Fitting a minibinder to a DinB family protein

A surface that mixes oily and charged side chains poses a chemical problem: a binder must cover the nonpolar patches while leaving nearby charges access to water or a partner. The largely helical site on this DinB family protein from Bacillaceae is such a surface. All structures and effects on binding described here are computed, not measured.

The target sequence is MNGTDTVVLNIKEIRRRSIKVWQAIPDDKLDWKPDKEAMTCVEMVRHVLESEYYYHLAIKNLGSLKEFDSPFEKIPLQSIKDELEFAASYHQQFLDMITTFSEEDLTNIQ

The starting binder, of 81 residues, is EFFVDRLDLTDPKGMKYPYYLLRLEEAIIKAAANNPKAYEIVLKRYDEFEDKLEEFPEDISDEDFEGLEFEFDENGNIIEV

Backbone model:
């Protein structure tokens, strides 16, 4: 098992566990945040999911994107469940892409 | 099972767990995309936290949550290590 396989396995397991925790957040806590300058919970969920999609495209582009036409920015903020459902196919695409990568692909981003 | 069933999510201290997992996920993605050394550090901190959560869930403290916070420099290196 190479380093790419380990990365994919860990991302997948941690995300699966994290989703169960995030879905337990009560609806009246979606706007909760630890301090005034932080994102709210629902904003942070979208931020994380959108960042994953950004890095997926950046890796395919072998570098940062000049313009990022995010599908996440085209919809209003939803519940955590709906955000996760919207992102589920993008998460799988990210994992599928990394599964096909060699060690060279990961080091080229460095 | 997961520790979340034992947390009072109406309490700000209980809300730290799900929120810090969001920050952890951001850190994992950023590290995985940019810096294998940072990725290893993030995973180790997470594994240590999860081990404690599984074995001693009532002993989880604010200091344990602080161990899940990561700051990155512009190159993807962890600063606080």
């Amino acid at each position: 098992m190479n380093g790419t396989d380990t990365v994919v396995l860990n991302i997948k397991e941690i995300r699966r566990r994290s989703i169960k925790v995030w879905q337990a957040i009560p609806d009246d806590k979606l706007d909760w945040k630890p301090d005034k300058e932080a994102m709210t919970c629902v904003e942070m969920v979208r931020h994380v999911l959108e960042s994953e999609y950004y890095y997926h495209l950046a890796i395919k582009n072998l570098g940062s994107l000049k313009e990022f036409d995010s599908p996440f920015e085209k919809i209003p903020l939803q519940s955590i469940k709906d955000e996760l459902e919207f992102a589920a196919s993008y998460h799988q695409q990210f994992l599928d892409m990394i599964t096909t990568f060699s060690e060279e692909d990961l080091t080229n981003i460095q | 099972e997961f520790f979340v069933d034992r947390l009072d999510l109406t309490d700000p201290k209980g809300m730290k767990y799900p929120y810090y997992l969001l920050r952890l996920e951001e850190a994992i993605i950023k590290a995985a995309a940019n810096n294998p050394k940072a990725y290893e550090i993030v995973l180790k901190r997470y594994d240590e936290f999860e081990d404690k959560l599984e074995e001693f869930p009532e002993d989880i403290s604010d200091e344990d949550f602080e161990g899940l916070e990561f700051e990155f420099d512009e190159n993807g290196n962890i600063i606080e290590v």

The binder's second helix lies along target residues including W22, M44 and V48, with its first and third helices on neighbouring surfaces. Each step edits the baseline, the best design so far.

The first step changes the binder by N34T, and the predicted outcome is an improvement. On the second helix, asparagine only grazes target Y55, whereas threonine rests against it, perhaps helped by its methyl group. Binder I29 and A33 also reach target F94. The edit joins the baseline.

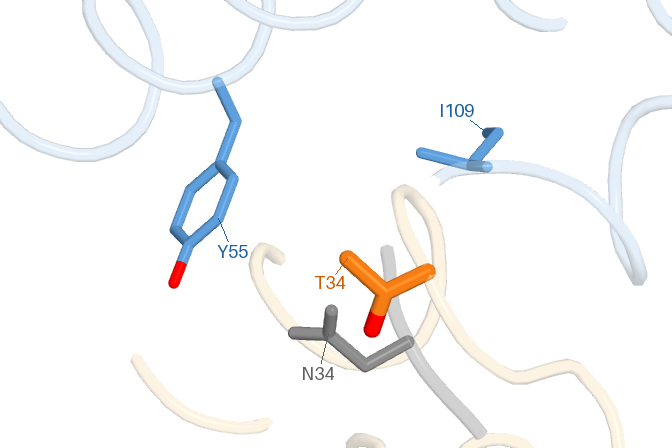
N34T near target Y55 and I109, with the old side chain gray, the new one orange and target residues blue. These views use one predicted model apiece and draw its polar contacts as dashes; the discussion ignores those that don't recur across predictions.

The effect of I29E on modelled binding is a reduction. This second-helix isoleucine touches target V48, E52 and F94. Glutamate gains a salt bridge to target R15 but leaves F94 and brings its charge close to E52, costs that probably outweigh the new pairing. I29 stays.

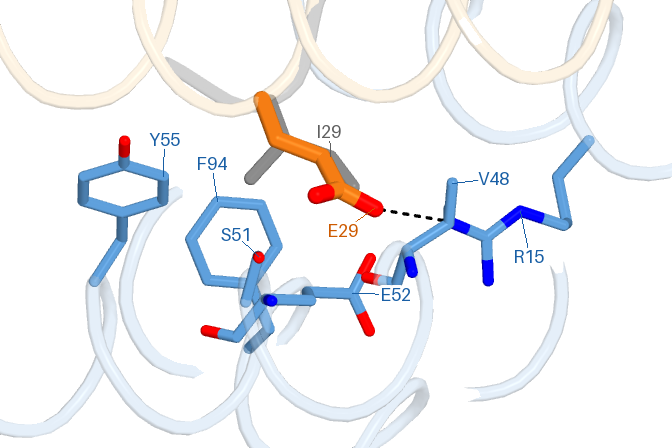
I29E among target R15, V48, E52 and F94.

Swapping in Y46K leaves an equally good predicted binder. The third-helix tyrosine lies against target I14; lysine gives up that contact and sits near the like charge of target R17. The contacts do not explain why this is tolerated, and the baseline is unchanged.

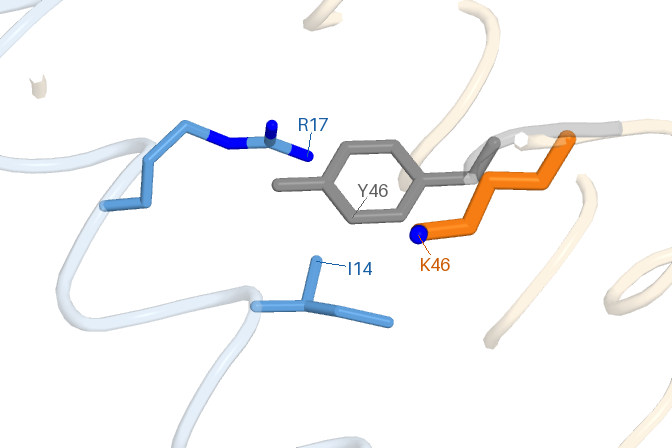
Y46K beside target I14 and R17.

The next edit is I29M, and computed binding declines. Methionine keeps target V48 and E52, but both it and binder A33 lose F94, while binder T34 loses Y55. Nonpolar character alone seems insufficient, and isoleucine's compact, branched shape may matter. I29 is retained.

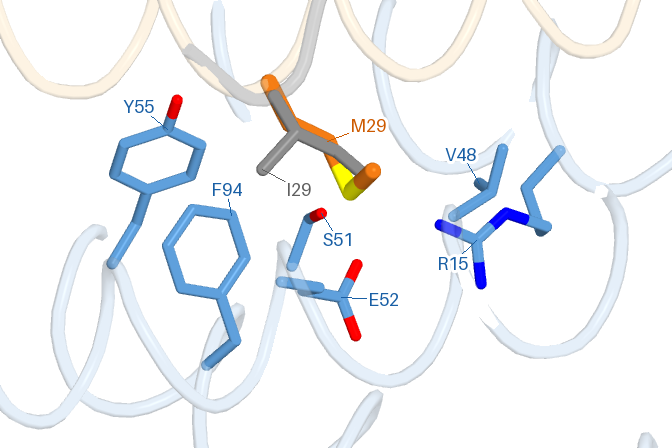
I29M among target V48, E52 and F94.

Judged against the baseline, N35L reduces predicted binding and is dropped. Neither side chain at this loop position holds a steady contact with the target. Nearby, binder P36 leaves target T107 and binder Y39 loses its hydrogen bond to the backbone of target V7, suggesting an indirect effect through the loop.

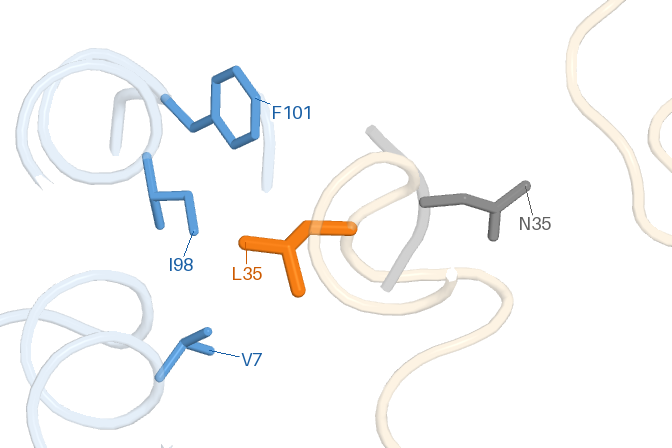
N35L near target V7, I98 and F101, with the old binder laid onto the new pose.

With P18L, the binder is expected to hold the target more strongly. Early in the second helix, proline touches target I25 and makes a backbone hydrogen bond to W22. Leucine loses that bond but spans target V21 and I25, plausibly covering this oily patch better. L18 is carried forward.

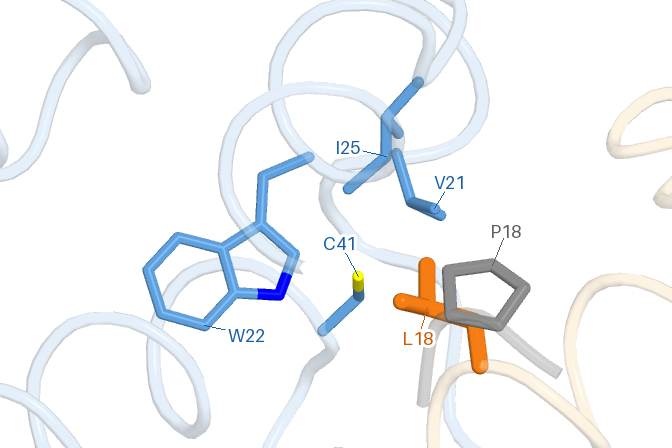
P18L beside target V21, W22 and I25.

Three edits come together in F3M/L7V/E25K, and the predicted outcome is a steep decline. In the first helix, M3 preserves the contact with target V21, which the shorter V7 in the binder's following loop loses. In the second helix, K25 keeps a hydrogen bond to target S18 but gives up the V48 contact and the R15 salt bridge. A long, positive side chain may fit poorly there, although the blame cannot be assigned to one edit. None is kept.

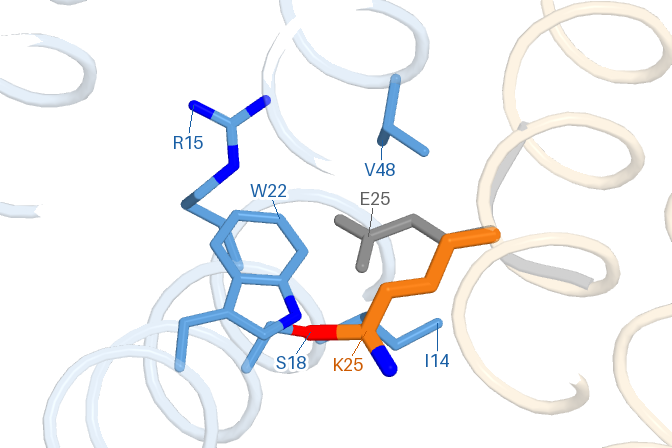
E25K among target I14, R15, S18, W22 and V48.

The computed effect of E25G is neutral. Glycine abandons the bonds to target R15 and S18 and only brushes V48. The pose shifts, and binder D5 forms a salt bridge with target K20. The glutamate's bonds therefore appear dispensable, at least when the binder can resettle. E25 remains in the baseline.

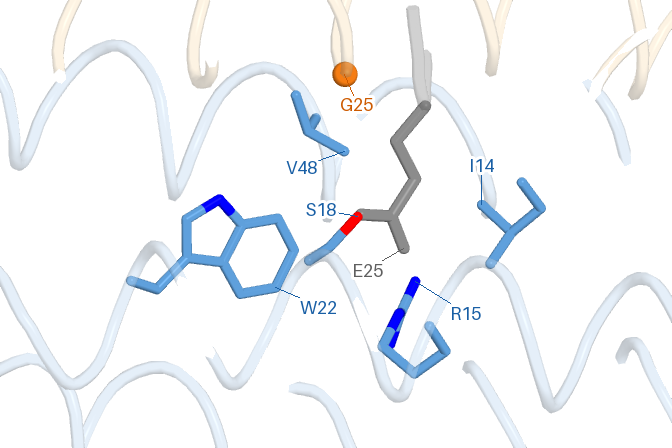
E25G among target R15, S18 and V48.

Introducing D47K leaves predicted binding about as strong as before. The third-helix aspartate has no steady target partner, and lysine scarcely reaches target N10. Such a peripheral position can presumably bear either charge. The edit is not adopted.

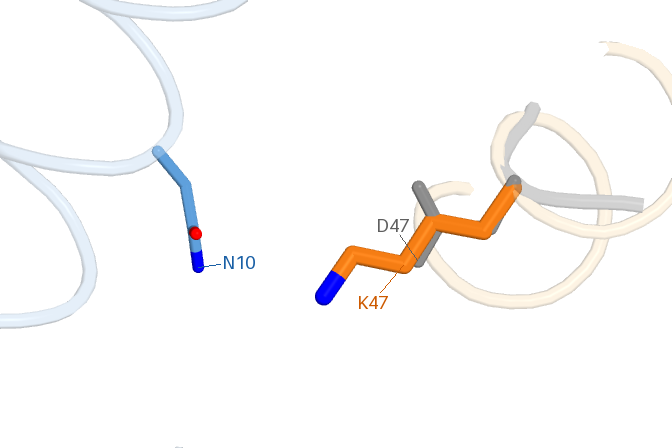
D47K near target N10.

The binder next receives L22M, with no appreciable change in modelled binding. Leucine sits in the middle of the interface against target W22, M44, V45 and V48. Methionine loses V48 but keeps the others, apparently enough for this nonpolar patch. L22 stays.

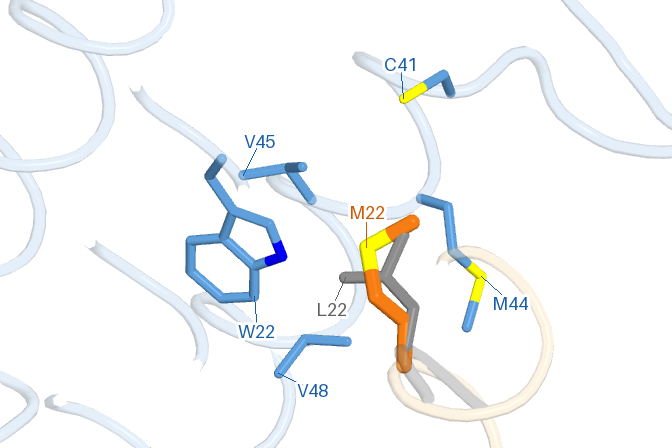
L22M against target W22, M44, V45 and V48.

The effect of I29V is predicted to be neutral. Valine preserves the contacts that isoleucine now makes with target S51, E52 and F94. Both side chains branch close to the backbone, unlike methionine and glutamate, which supports the idea that shape matters here. The baseline keeps I29.

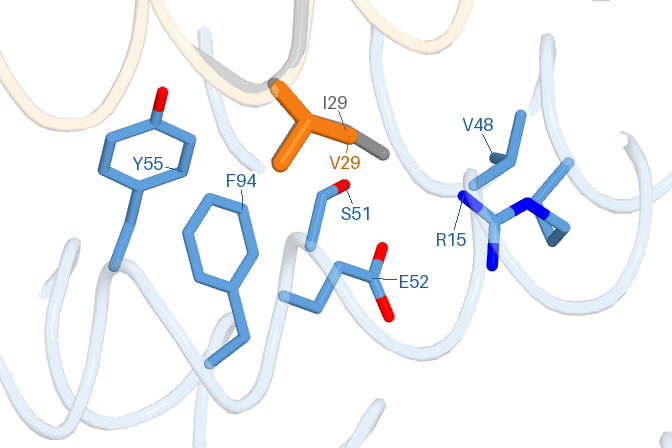
I29V among target S51, E52 and F94.

Swapping in V4P gives an equally good computed binder. Both residues lie against target K20 and V21, and proline's restricted backbone is probably acceptable this early in the first helix. V4 is retained.

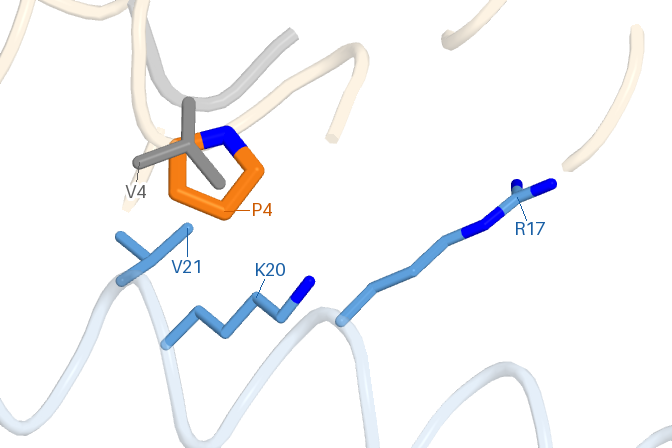
V4P beside target K20 and V21.

Another step makes the edit E25W, and predicted binding falls sharply. Tryptophan hydrogen-bonds to target S18 and touches V21 and W22, but loses I14, V48 and the R15 salt bridge. Since glycine also lacks that bridge and is tolerated, excess bulk is the likelier cause. The edit is discarded.

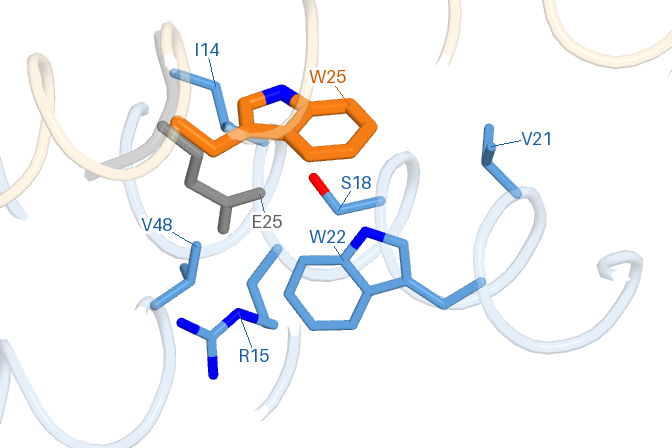
E25W among target R15, S18, V21 and W22.

Against the baseline, E50D is neutral for modelled binding. The shorter acid on the third helix no longer lies along target R17 but still forms the salt bridge, so either length seems to serve. E50 stays.

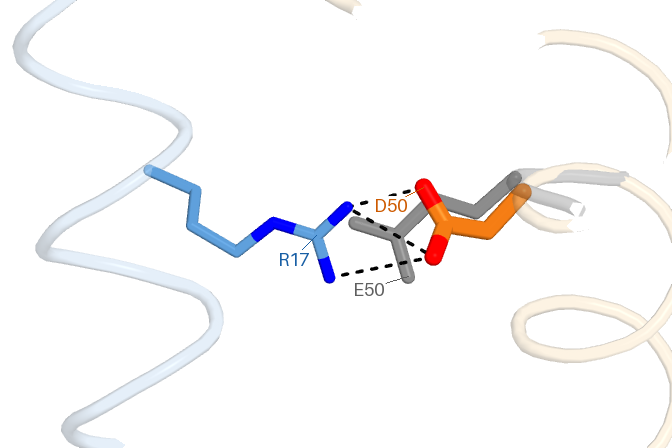
E50D beside target R17.

Introducing R23L makes a stronger predicted binder. The second-helix arginine hardly meets target M44, while leucine settles against it. A nonpolar neighbour probably suits the methionine better than a charged group that needs water. L23 enters the baseline.

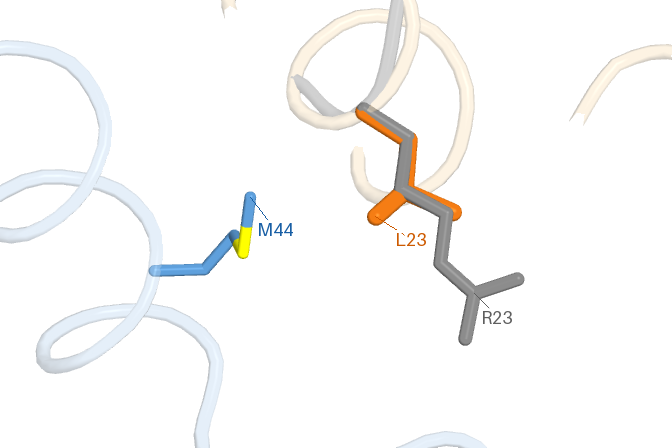
R23L beside target M44.

The binder is then changed by E1Q/E26A/A32S, and the computed outcome is an improvement. At the chain's start, Q1 grazes target R16 and K20. In the second helix, A26 loosens the contact with target H47, and S32, like the alanine before it, only skims a nonpolar patch that includes target V7, I11 and I98. Binder I29 regains target V48. These modest changes offer no clear explanation and no edit can be credited alone, but all three are carried forward.

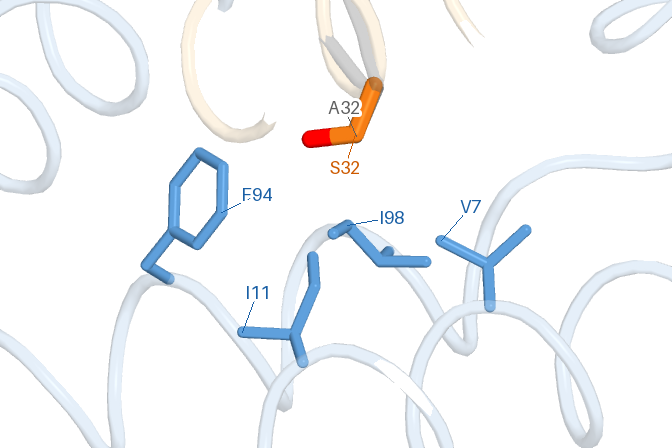
A32S near target V7, I11, F94 and I98.

On this new baseline, L22M again has a neutral predicted effect. Methionine now matches leucine's contacts with target W22, M44, V45 and V48, although some contacts elsewhere lapse. The patch seems to accept either side chain, and L22 remains.

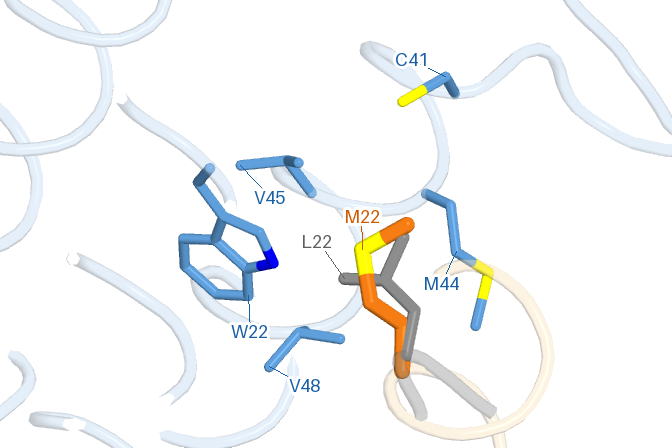
L22M against target W22, M44, V45 and V48.

Swapping in I29E on the same baseline leaves a far weaker modelled binder. The pose shifts, and glutamate bonds to target R15 and S18 while losing S51 and F94 and staying near the like charge of E52. Once more, new polar bonds apparently fail to replace a well-fitted nonpolar group. The edit is rejected.

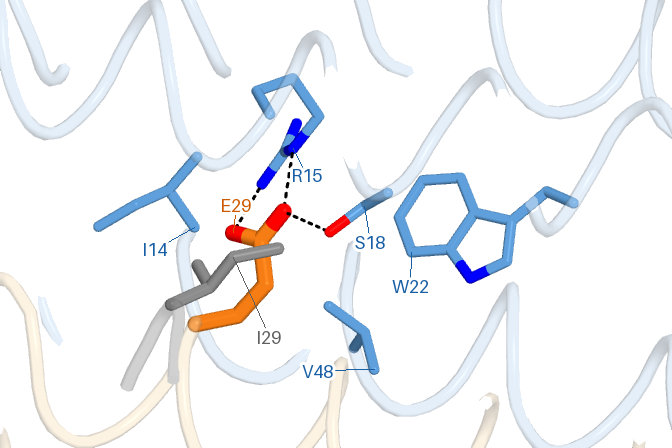
I29E among target I14, R15, S18 and V48, with the old binder laid onto the new pose.

The edit A33R brings a decline in predicted binding. This second-helix alanine nestles against target Y55 and F94. Arginine keeps Y55 and hydrogen-bonds to target S51 but loses F94, while distant binder V4 leaves target K20 and V21. The long side chain may unseat the binder, and A33 stays.

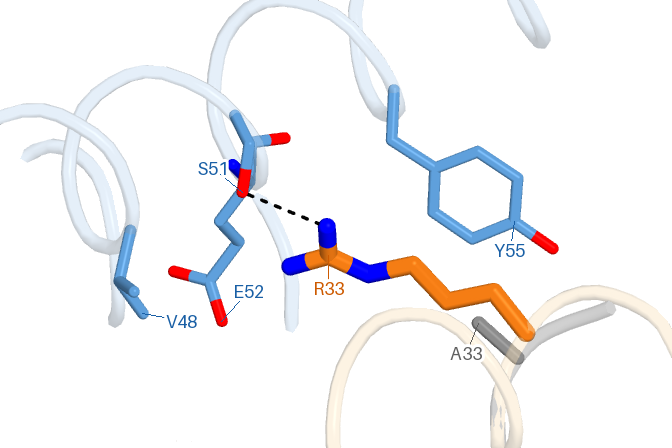
A33R near target S51 and Y55, with the old binder laid onto the new pose.

The best design overall carries E1Q/P18L/R23L/E26A/A32S/N34T. It is predicted to bind far better than the starting design, with a confidently modelled interface.

Its sequence is QFFVDRLDLTDPKGMKYLYYLLLLEAAIIKASATNPKAYEIVLKRYDEFEDKLEEFPEDISDEDFEGLEFEFDENGNIIEV

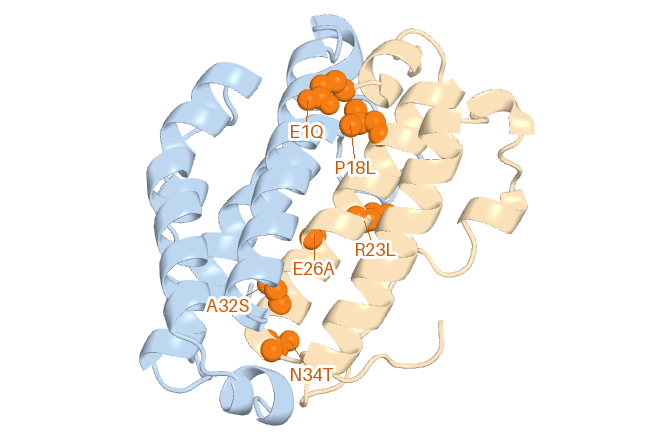
The final complex, with the target pale blue, the binder pale orange and side chains that differ from the start as orange spheres.

The predictions favor a binder whose second helix presents well-fitted nonpolar side chains: leucine at 18 for target V21 and I25, leucine or methionine at 22 for the patch around target W22, and leucine at 23 for target M44. Further along, they favor isoleucine or valine at 29, alanine at 33 and threonine at 34, together covering target F94 and Y55. Binder M15 and Y19 extend the interface over target W32 and C41, though alternatives there are untested.

Toward the edges, the predictions allow more freedom, including either acid at binder position 50 opposite target R17. They disfavor glutamate or methionine at 29, arginine at 33, leucine at loop position 35, and tryptophan or possibly lysine at 25, where glutamate and glycine both serve. At this site, an added salt bridge or hydrogen bond is not expected to repay the loss of close nonpolar packing around target F94.